# Editing an antibody Fv against a CC domain-containing protein

The target is a CC domain-containing protein from Strongyloidoidea.

Target sequence, possibly a single domain: MYFLTSYQFIITQLFCIIISVSSINDCYYAWSERISPSSCSRASDCNSPTADCIFSLQVNQHICCAPKENAIFPECPAGMKIASIGSHNSILCEGEHDSDSCPNGYQCKESITNFDKHEGQSNFVCCQ

Starting Fv, numbered sequentially along each chain: VH: EVQLVQSGAEVKKPGESLKISCKGSGYSFTFYFTAWVRQMPGKGLEWMGMIHAGDGVIRYSPSFQGQVTISADKSITTAYLQWSSLKASDTAMYYCARINPYFLDSLGYWGQGTLVTVSS VL: DIVMTQTPLSSPVTLGQPASISCRSSQSLDPGEDMSELSWLQQRPGQPPRLLIYKGDWRLSGVPDRFSGSGAGTDFTLKISRVEAEDVGVYYCMQSFQLPQTFGGGTKVEIK

This is the structural model for those sequences.
């Protein structure tokens, strides 16, 4: 009786842990985290000068997102400029075959940094 | 190459069920949203909803909530749009599109469309 | 829901002449920081939609320079500097500022 109950409890907890680890965070970028206040209309509403106000499909509202401590950002090869909105909202892509993810004049290039990313994401960013 | 390939055209009668598919390839299917867009004959585009296969998040337009089911099977990188009981008013072209979760307005890749015809 | 209103409904244009399509939203699409959550799509006859421009004025790779987006807040414009035969089709604006994403009613560009 006790062994079966404990075994089912442990299996259930492990299963829940596995499911929660596979989720993309609320701010999408692995280098970014949600900060206060809980909602925003513009970046200046956020409690950090490095924050952006973005629409999060995970929470279905505009939230404040700022870089984590020790964030590793994407960087373009020497002599190229990164496509981004603000300092940290880089336009990511899947590889050199992913032409429709980059603005005109930009190419999908491998980042020189191993930037913070979710499991399975490629190490590519739009560069000019 | 990034591609979305949809299942073929369907001719159905009212009351029948239907499940159409959109297979994504050449990208990390679980990181992108797959959206469904309806275009009724001679009409404009209507956003129906989308799914993020990686975390199972599904979002519906209020106009389509309860009318269709959006789902995905990440093991075969395929999204689905499903009706339990078709109506004649469901006659339309249905498109899938890839949405970049970082830039929600970046629908750079579309399926070829699935024509669904529902008639008595 | 954010209502997107396009004008004109139809734009007959002589080859080589400019076309201008207006899109108005029922609320601002600007969250801040040089962004408008506004896209422009082209649908040629018998084809799926094609993304031309996103973020208000960012032209996608492979889209000809004759297409340009402008505007901010609630008022946006797609311009075709010199219409070519291949530009015939219906153009849609789309907002991605909030869910549900919504489209304008479309503007048909045709050669007169």
């Amino acid at each position: 009786m006790y062994f079966l109950t404990s075994y089912q409890f442990i299996i259930t907890q492990l299963f829940c842990i596995i499911i929660s680890v596979s989720s993309i965070n609320d701010c999408y970028y692995a280098w970014s985290e949600r900060i206060s206040p809980s909602s925003c209309s513009r970046a200046s509403d956020c409690n950090s000068p490095t924050a952006d106000c973005i629409f999060s499909l995970q929470v279905n509202q505009h939230i404040c997102c700022a870089p984590k401590e020790n964030a590793i950002f994407p960087e373009c090869p020497a002599g190229m400029k990164i496509a981004s909105i603000g300092s940290h909202n880089s336009i990511l892509c899947e590889g050199e075959h992913d032409s429709d993810s980059c603005p005109n004049g930009y190419q999908c290039k491998e980042s020189i940094t191993n930037f913070d990313k979710h499991e399975g994401q490629s190490n590519f960013v739009c560069c000019q | 190459e990034v591609q979305l390939v949809q299942s073929g055209a369907e001719v159905k009668k009212p009351g029948e069920s239907l499940k159409i598919s959109c297979k994504g390839s050449g990208y990390s299917f679980t990181f992108y949203f797959t959206a469904w867009v309806r275009q009724m004959p001679g009409k404009g585009l209507e956003w129906m909803g989308m799914i993020h296969a990686g975390d199972g998040v599904i979002r519906y337009s209020p106009s389509f909530q309860g009318q269709v089911t959006i789902s995905a099977d990440k093991s075969i990188t395929t999204a689905y749009l499903q009706w339990s009981s078709l109506k004649a008013s469901d006659t339309a072209m249905y498109y899938c599109a890839r949405i970049n979760p970082y830039f929600l307005d970046s629908l750079g890749y579309w399926g070829q469309g699935t024509l669904v015809t529902v008639s008595s | 829901d954010i209502v997107m209103t396009q004008t004109p409904l139809s734009s007959p244009v002589t080859l080589g002449q400019p076309a201008s399509i207006s899109c108005r939203s029922s609320q601002s699409l600007d969250p801040g920081e040089d962004m408008s959550e506004l896209s422009w799509l082209q649908q040629r006859p018998g084809q799926p939609p094609r993304l031309l421009i996103y973020k208000g004025d960012w032209r996608l790779s492979g889209v000809p320079d004759r297409f340009s987006g402008s505007g901010a807040g609630t008022d946006f414009t797609l311009k075709i500097s010199r219409v070519e035969a291949e530009d015939v089709g219906v153009y849609y604006c789309m907002q991605s500022f909030q869910l549900p994403q919504t489209f304008g009613g479309g503007t048909k560009v045709e050669i007169k």

Every structure and binding effect described here is predicted by computation, not measured.

## The heavy-chain CDR3 loop

The first candidate carries heavy-chain F103R, replacing a phenylalanine that rests against target Ile85, Ser90 and Ile91. For binding to the target, the edit is predicted to be neutral, so the starting design remains the current lead. Arginine still touches both isoleucines, although the Ser90 contact and two hydrogen bonds elsewhere disappear. Its long hydrocarbon stem probably stands in for part of the ring.

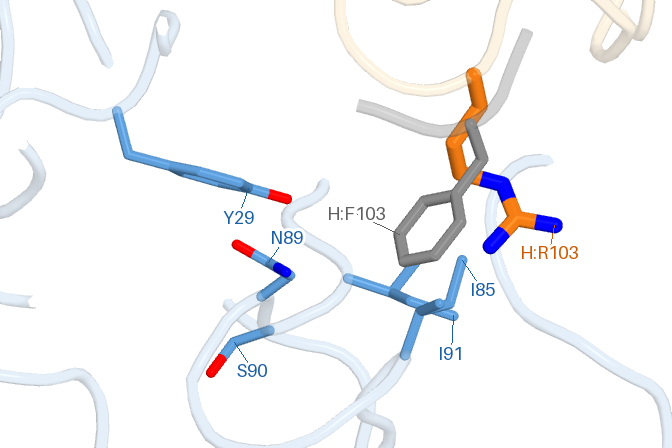
Heavy-chain F103R, with the old side chain gray, the new one orange, and target residues including Ile85, Ser90 and Ile91 blue. These views use one predicted model apiece and draw its polar contacts as dashes; the text counts only contacts that most of the models share.

Heavy-chain P101I replaces a proline lying against target Tyr28. The edit leaves predicted affinity about as it is and is not kept. Isoleucine touches target Ile24 instead, while elsewhere a salt bridge forms and a hydrogen bond breaks. These exchanges may roughly cancel.

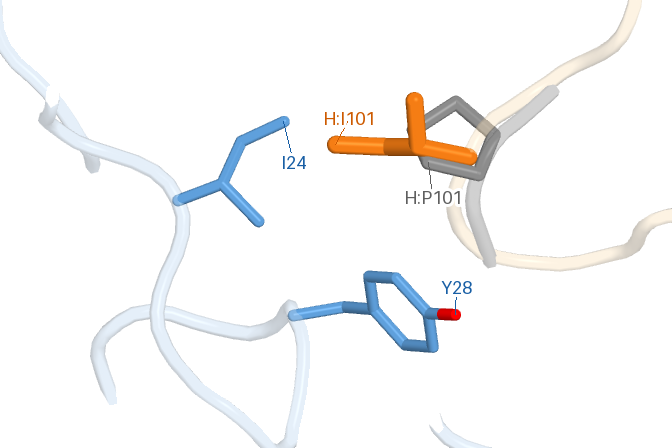
Heavy-chain P101I beside target Ile24 and Tyr28.

Heavy-chain D105N changes an aspartate that has no stable contact with the target. With this edit, the binder is expected to bind far more avidly than the current lead, and the candidate takes its place. Asparagine settles against target Leu57. Nearby, heavy-chain Leu104 trades target Phe55 for Ile91, and light-chain Leu99 reaches target Asn60. Aspartate and asparagine are nearly the same size, so the likely explanation is charge: a neutral amide is much easier to strip of water beside a hydrophobic surface than a carboxylate is.

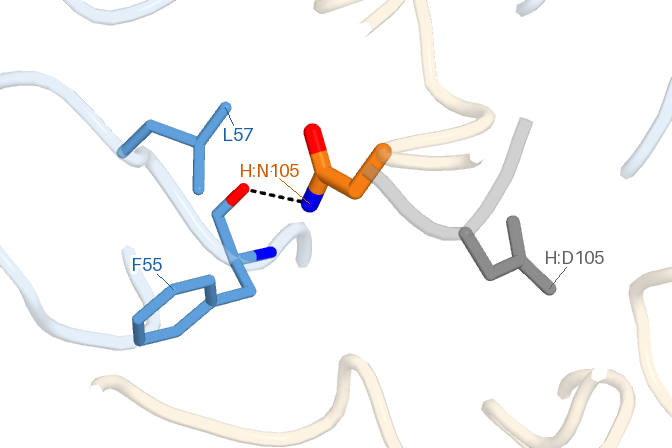
Heavy-chain D105N near target Phe55 and Leu57, with the old binder laid onto the new pose.

## The CDR3 loops around target Phe55 and Leu57

Light-chain Q98E puts a charge on a CDR3 position whose glutamine contacts target Phe55. Its computed effect on binding is neutral, and glutamine stays. Glutamate only grazes target Phe55 and Asn60, which suggests that the original contact contributes little.

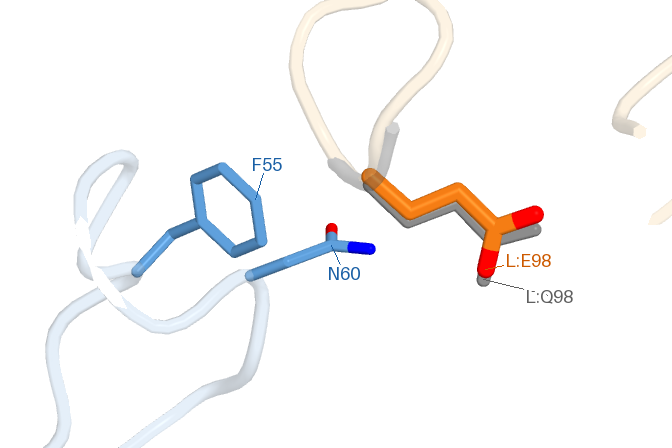
Light-chain Q98E with target Phe55 and Asn60.

The next candidate is N105T/L99Y. Heavy-chain Asn105 touches target Leu57, and light-chain Leu99 touches target Phe55, Leu57 and Asn60. The pair weakens predicted affinity and is dropped. Threonine makes no lasting contact, and tyrosine retains only Phe55. Heavy-chain Leu104 shifts onto target Phe55 and Leu57, apparently without making up the difference. A branched threonine or a bulky tyrosine may fit this patch poorly, but their effects cannot be separated.

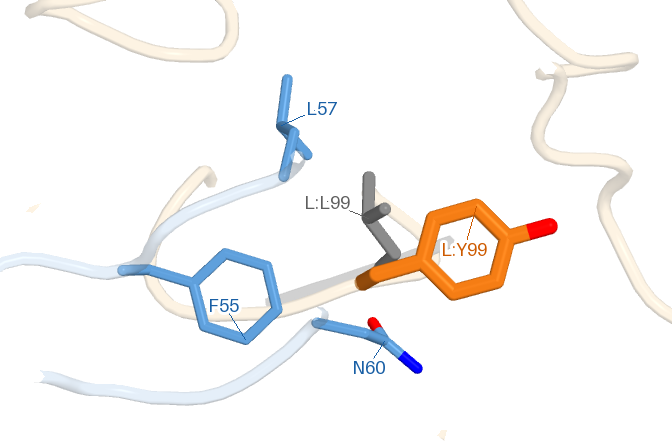
Light-chain L99Y beside target Phe55, Leu57 and Asn60.

Heavy-chain N100S shortens a CDR3 asparagine that only brushes target Leu92 and Ser101. The edited binder is predicted to bind more avidly and becomes the current lead. Serine itself has no steady partner on the target, but its surroundings change. Heavy-chain Ile99 now meets target Leu57, and heavy-chain Arg59 hydrogen-bonds to that residue's backbone. Heavy-chain Leu104 takes over target Ile85 from heavy-chain Phe103. The smaller side chain may let the loop settle better, an indirect effect.

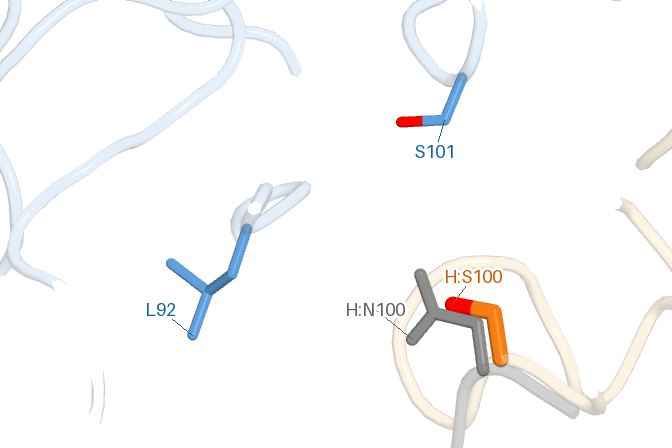
Heavy-chain N100S near target Leu92 and Ser101.

## The CDR1 loops and their CDR3 neighbors

Heavy-chain F31S/F103L removes two rings. In CDR1, Phe31 contacts target Ser22, His118, Gly120 and Gln121; in CDR3, Phe103 now contacts target Ile91 and Ser101. For binding, the pair is predicted to be beneficial, and both edits enter the current lead. Leucine keeps both partners, whereas serine only skims target Ile24 and Gln121. Hydrogen bonds appear from heavy-chain Ser28 to the target Gly120 backbone and from heavy-chain Lys74 to target Ser22, though two others are lost. Removing a ring from mostly polar surroundings may help CDR1 settle, but neither edit can be credited alone.

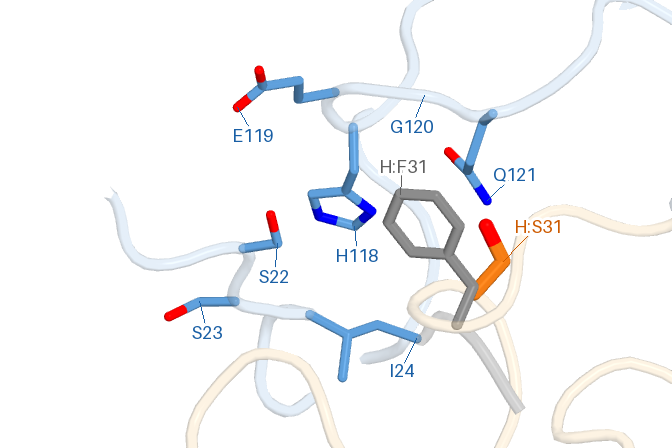
Heavy-chain F31S among target Ser22, Ile24, His118, Gly120 and Gln121.

Light-chain P31Y enlarges a CDR1 proline in glancing contact with target Ser41, Arg42, Ala43, Cys53 and His62. Modelled affinity hardly moves, so proline stays. Tyrosine lies against target Ser41, Cys53, Ile54 and His62. The extra packing brings no evident return, perhaps because the loop gives up proline's rigidity.

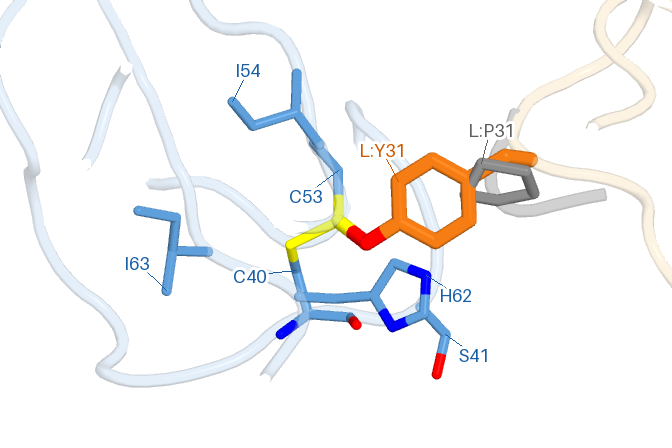
Light-chain P31Y with target Ser41, Cys53, Ile54 and His62.

Light-chain F97S removes a CDR3 ring that leans on target His62. This binder is expected to bind about as avidly as the current lead and is set aside. Serine barely reaches target Phe55 and His62. However, light-chain Pro31 gains a backbone hydrogen bond with target Ala43 and packing against target Cys53. Either these compensate or the ring matters little.

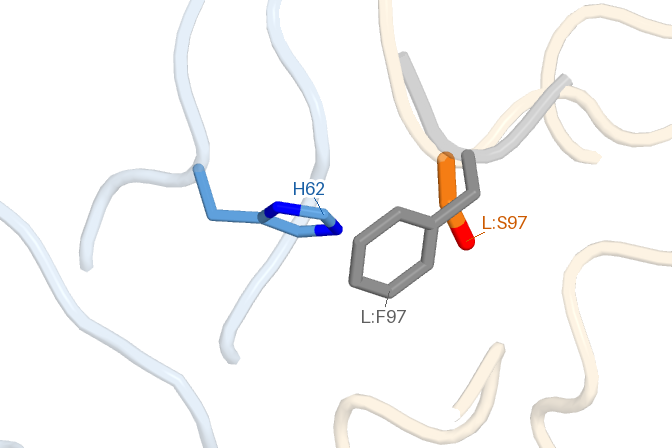
Light-chain F97S beside target His62.

G26A/Q98D alters both chains. Heavy-chain Gly26, in CDR1, hydrogen-bonds through its backbone to target His97, and light-chain Gln98 touches target Phe55. The combination is neutral for predicted binding and is not carried forward. Alanine preserves the backbone bond, which needs no particular side chain. Aspartate, like glutamate earlier, only grazes target Phe55 and Asn60, again suggesting a tolerant position.

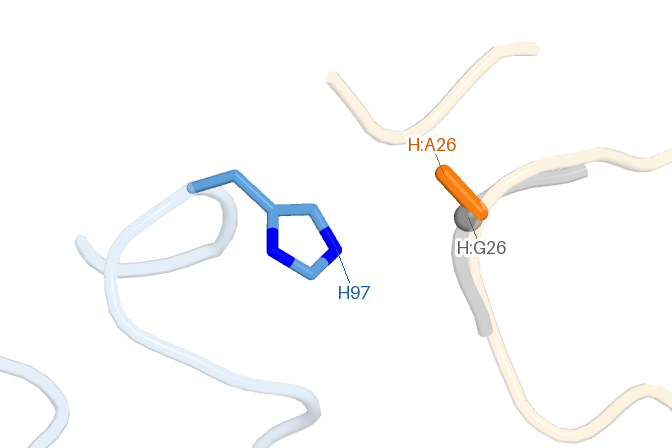
Heavy-chain G26A beside target His97.

Light-chain E37Q neutralizes a CDR1 glutamate at the fringe of target Phe55 and His62. Computed affinity is essentially unchanged, and so the current lead stands. Glutamine finds no stable contact. Compare heavy-chain D105N: converting an acid to an amide may pay only where the amide then nestles against the target.

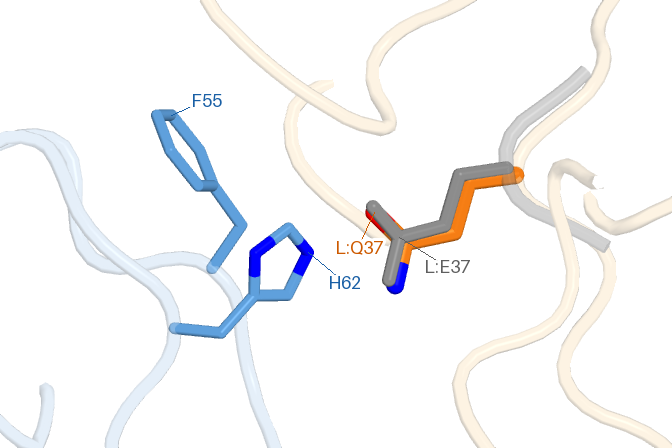
Light-chain E37Q near target Phe55 and His62.

## Heavy-chain CDR1 beside target Glu94 and Gly120

Heavy-chain S31H replaces the serine that skims target Ile24 and Gln121. The candidate is predicted to bind about as avidly as the current lead, which keeps serine. Histidine contacts target Ile24, Gly120 and Gln121 and hydrogen-bonds to the Glu119 backbone. Among several neighboring changes, heavy-chain Ser28 loses its bond to target Gly120. A polar ring seems to fit here, but its gains may be offset by the contacts it displaces.

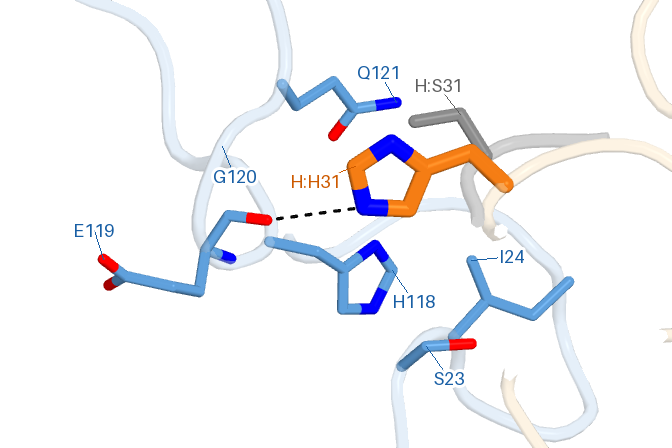
Heavy-chain S31H among target Ile24, Glu119, Gly120 and Gln121.

Heavy-chain S28K changes a serine with two hydrogen bonds, one from its backbone to target Glu94 and one to the backbone of target Gly120. For binding, the edit is computed to be neutral, and it is not adopted. Lysine keeps the first bond and exchanges the second for packing against Gly120. No salt bridge to Glu94 appears: nearby opposite charges do not necessarily pair.

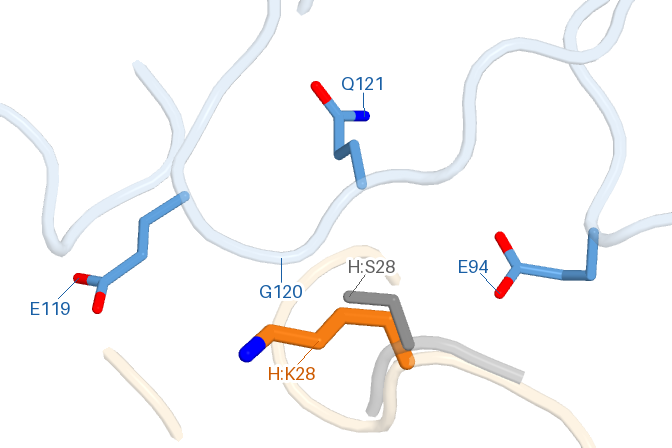
Heavy-chain S28K with target Glu94 and Gly120.

Heavy-chain S28T adds a methyl group to that same serine, bonded to target Glu94 and Gly120. This leaves expected affinity much as it is, and serine remains. Threonine retains both bonds and adds another to Glu94. All three residues tried here share the backbone bond, which may matter more than the side chain does.

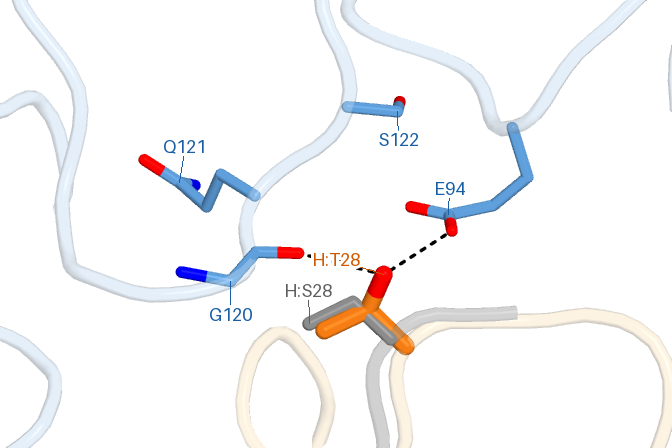
Heavy-chain S28T with target Glu94, Gly120 and Gln121.

## Contacts with target His62, Ile24 and Ile91

Light-chain F97Y adds a hydroxyl to the ring resting on target His62. The modelled binder holds the target about as avidly as the current lead, so the edit is passed over. Tyrosine keeps the same contact. Since phenylalanine, serine and tyrosine fare alike, this position probably demands little of its side chain.

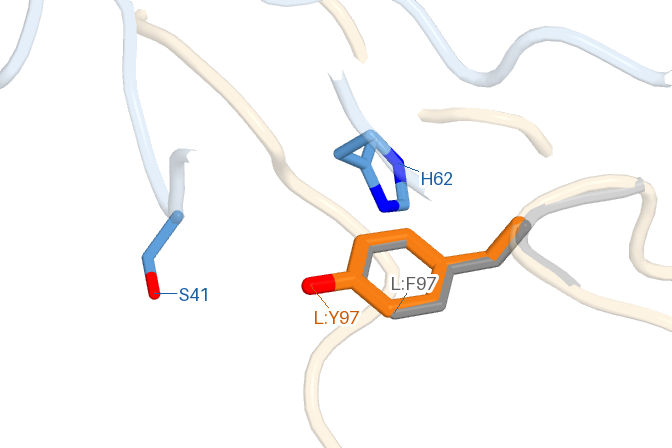
Light-chain F97Y near target Ser41 and His62.

Heavy-chain H52N replaces a CDR2 histidine lying against target Ser23 and Ile24. The predicted effect on binding is neutral, and histidine is retained. Asparagine instead hydrogen-bonds to target Gln58, while heavy-chain Phe33 picks up target Ile24. The new bond and the neighbor's packing plausibly cover the loss.

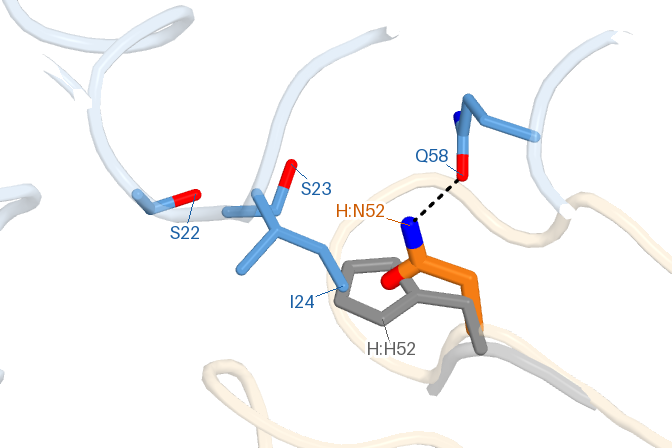
Heavy-chain H52N among target Ser23, Ile24 and Gln58.

Heavy-chain L103R replaces the CDR3 leucine that contacts target Ile91 and Ser101. The edit weakens predicted affinity, so leucine stays. Arginine keeps both contacts and adds hydrogen bonds to target Ser101 and the backbones of Leu92 and Ser101. Yet heavy-chain Arg98 loses its salt bridge with target Asp98, and heavy-chain Arg59 and Lys74 each lose a hydrogen bond. These losses may outweigh the local gains. Arginine is a neutral replacement for phenylalanine in the starting design, so its cost appears to depend on the residue it replaces and the surrounding loop.

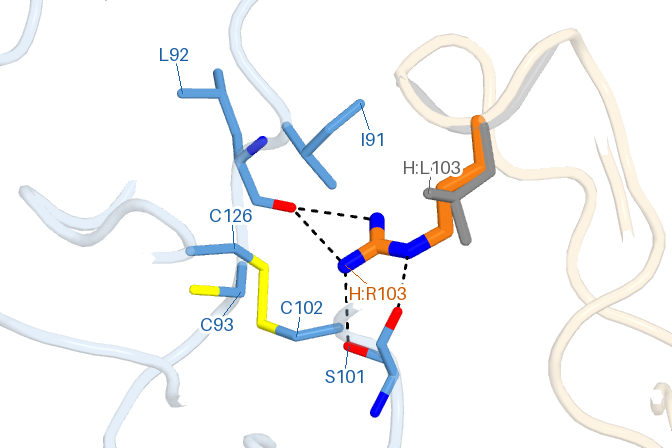
Heavy-chain L103R with target Ile91, Leu92 and Ser101.

## The interface as a whole

The best design overall carries heavy-chain F31S/N100S/F103L/D105N with an unchanged light chain, and it is predicted to bind far better than the start.

Final sequence: VH: EVQLVQSGAEVKKPGESLKISCKGSGYSFTSYFTAWVRQMPGKGLEWMGMIHAGDGVIRYSPSFQGQVTISADKSITTAYLQWSSLKASDTAMYYCARISPYLLNSLGYWGQGTLVTVSS VL: DIVMTQTPLSSPVTLGQPASISCRSSQSLDPGEDMSELSWLQQRPGQPPRLLIYKGDWRLSGVPDRFSGSGAGTDFTLKISRVEAEDVGVYYCMQSFQLPQTFGGGTKVEIK

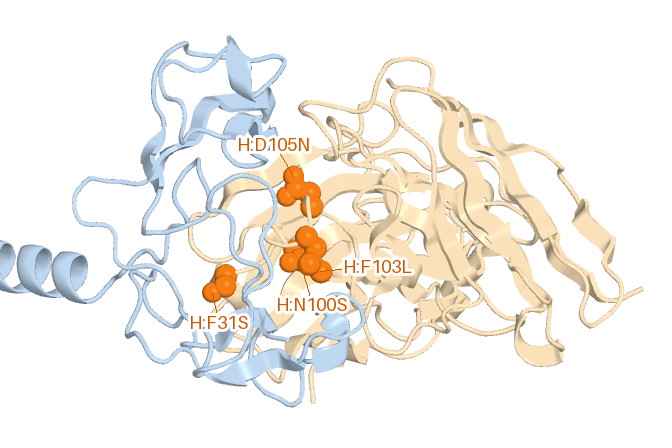
The whole final complex, with the target pale blue, the binder pale orange, and side chains that differ from the start as orange spheres.

The predictions favor uncharged, largely hydrophobic cover for target Tyr28, Phe55 and Leu57, supplied by heavy-chain Phe33, Met50 and Ile99 and light-chain Leu99. The clearest preference is for a neutral amide at heavy-chain position 105. In the final complex, this asparagine lies against target Tyr28 and Leu57 and hydrogen-bonds to Tyr28 and the Phe55 backbone.

A second hydrophobic patch, target Ile85 and Ile91, is covered by heavy-chain Leu103 and Leu104 and light-chain Trp58. The predictions also favor a small serine at heavy-chain position 100, and a polar residue at heavy-chain position 31 together with leucine at 103. The polar links from heavy-chain Arg98 to target Asp98, and from heavy-chain Arg59 to the target Leu57 and Gln58 backbones, look worth preserving, although no candidate edits either arginine.

The predictions argue against aspartate at heavy-chain position 105, threonine there combined with light-chain Tyr99, and arginine in place of heavy-chain Leu103. Extra contacts at heavy-chain position 28 or light-chain position 31 bring no clear predicted gain, so each new contact is best judged alongside what it displaces.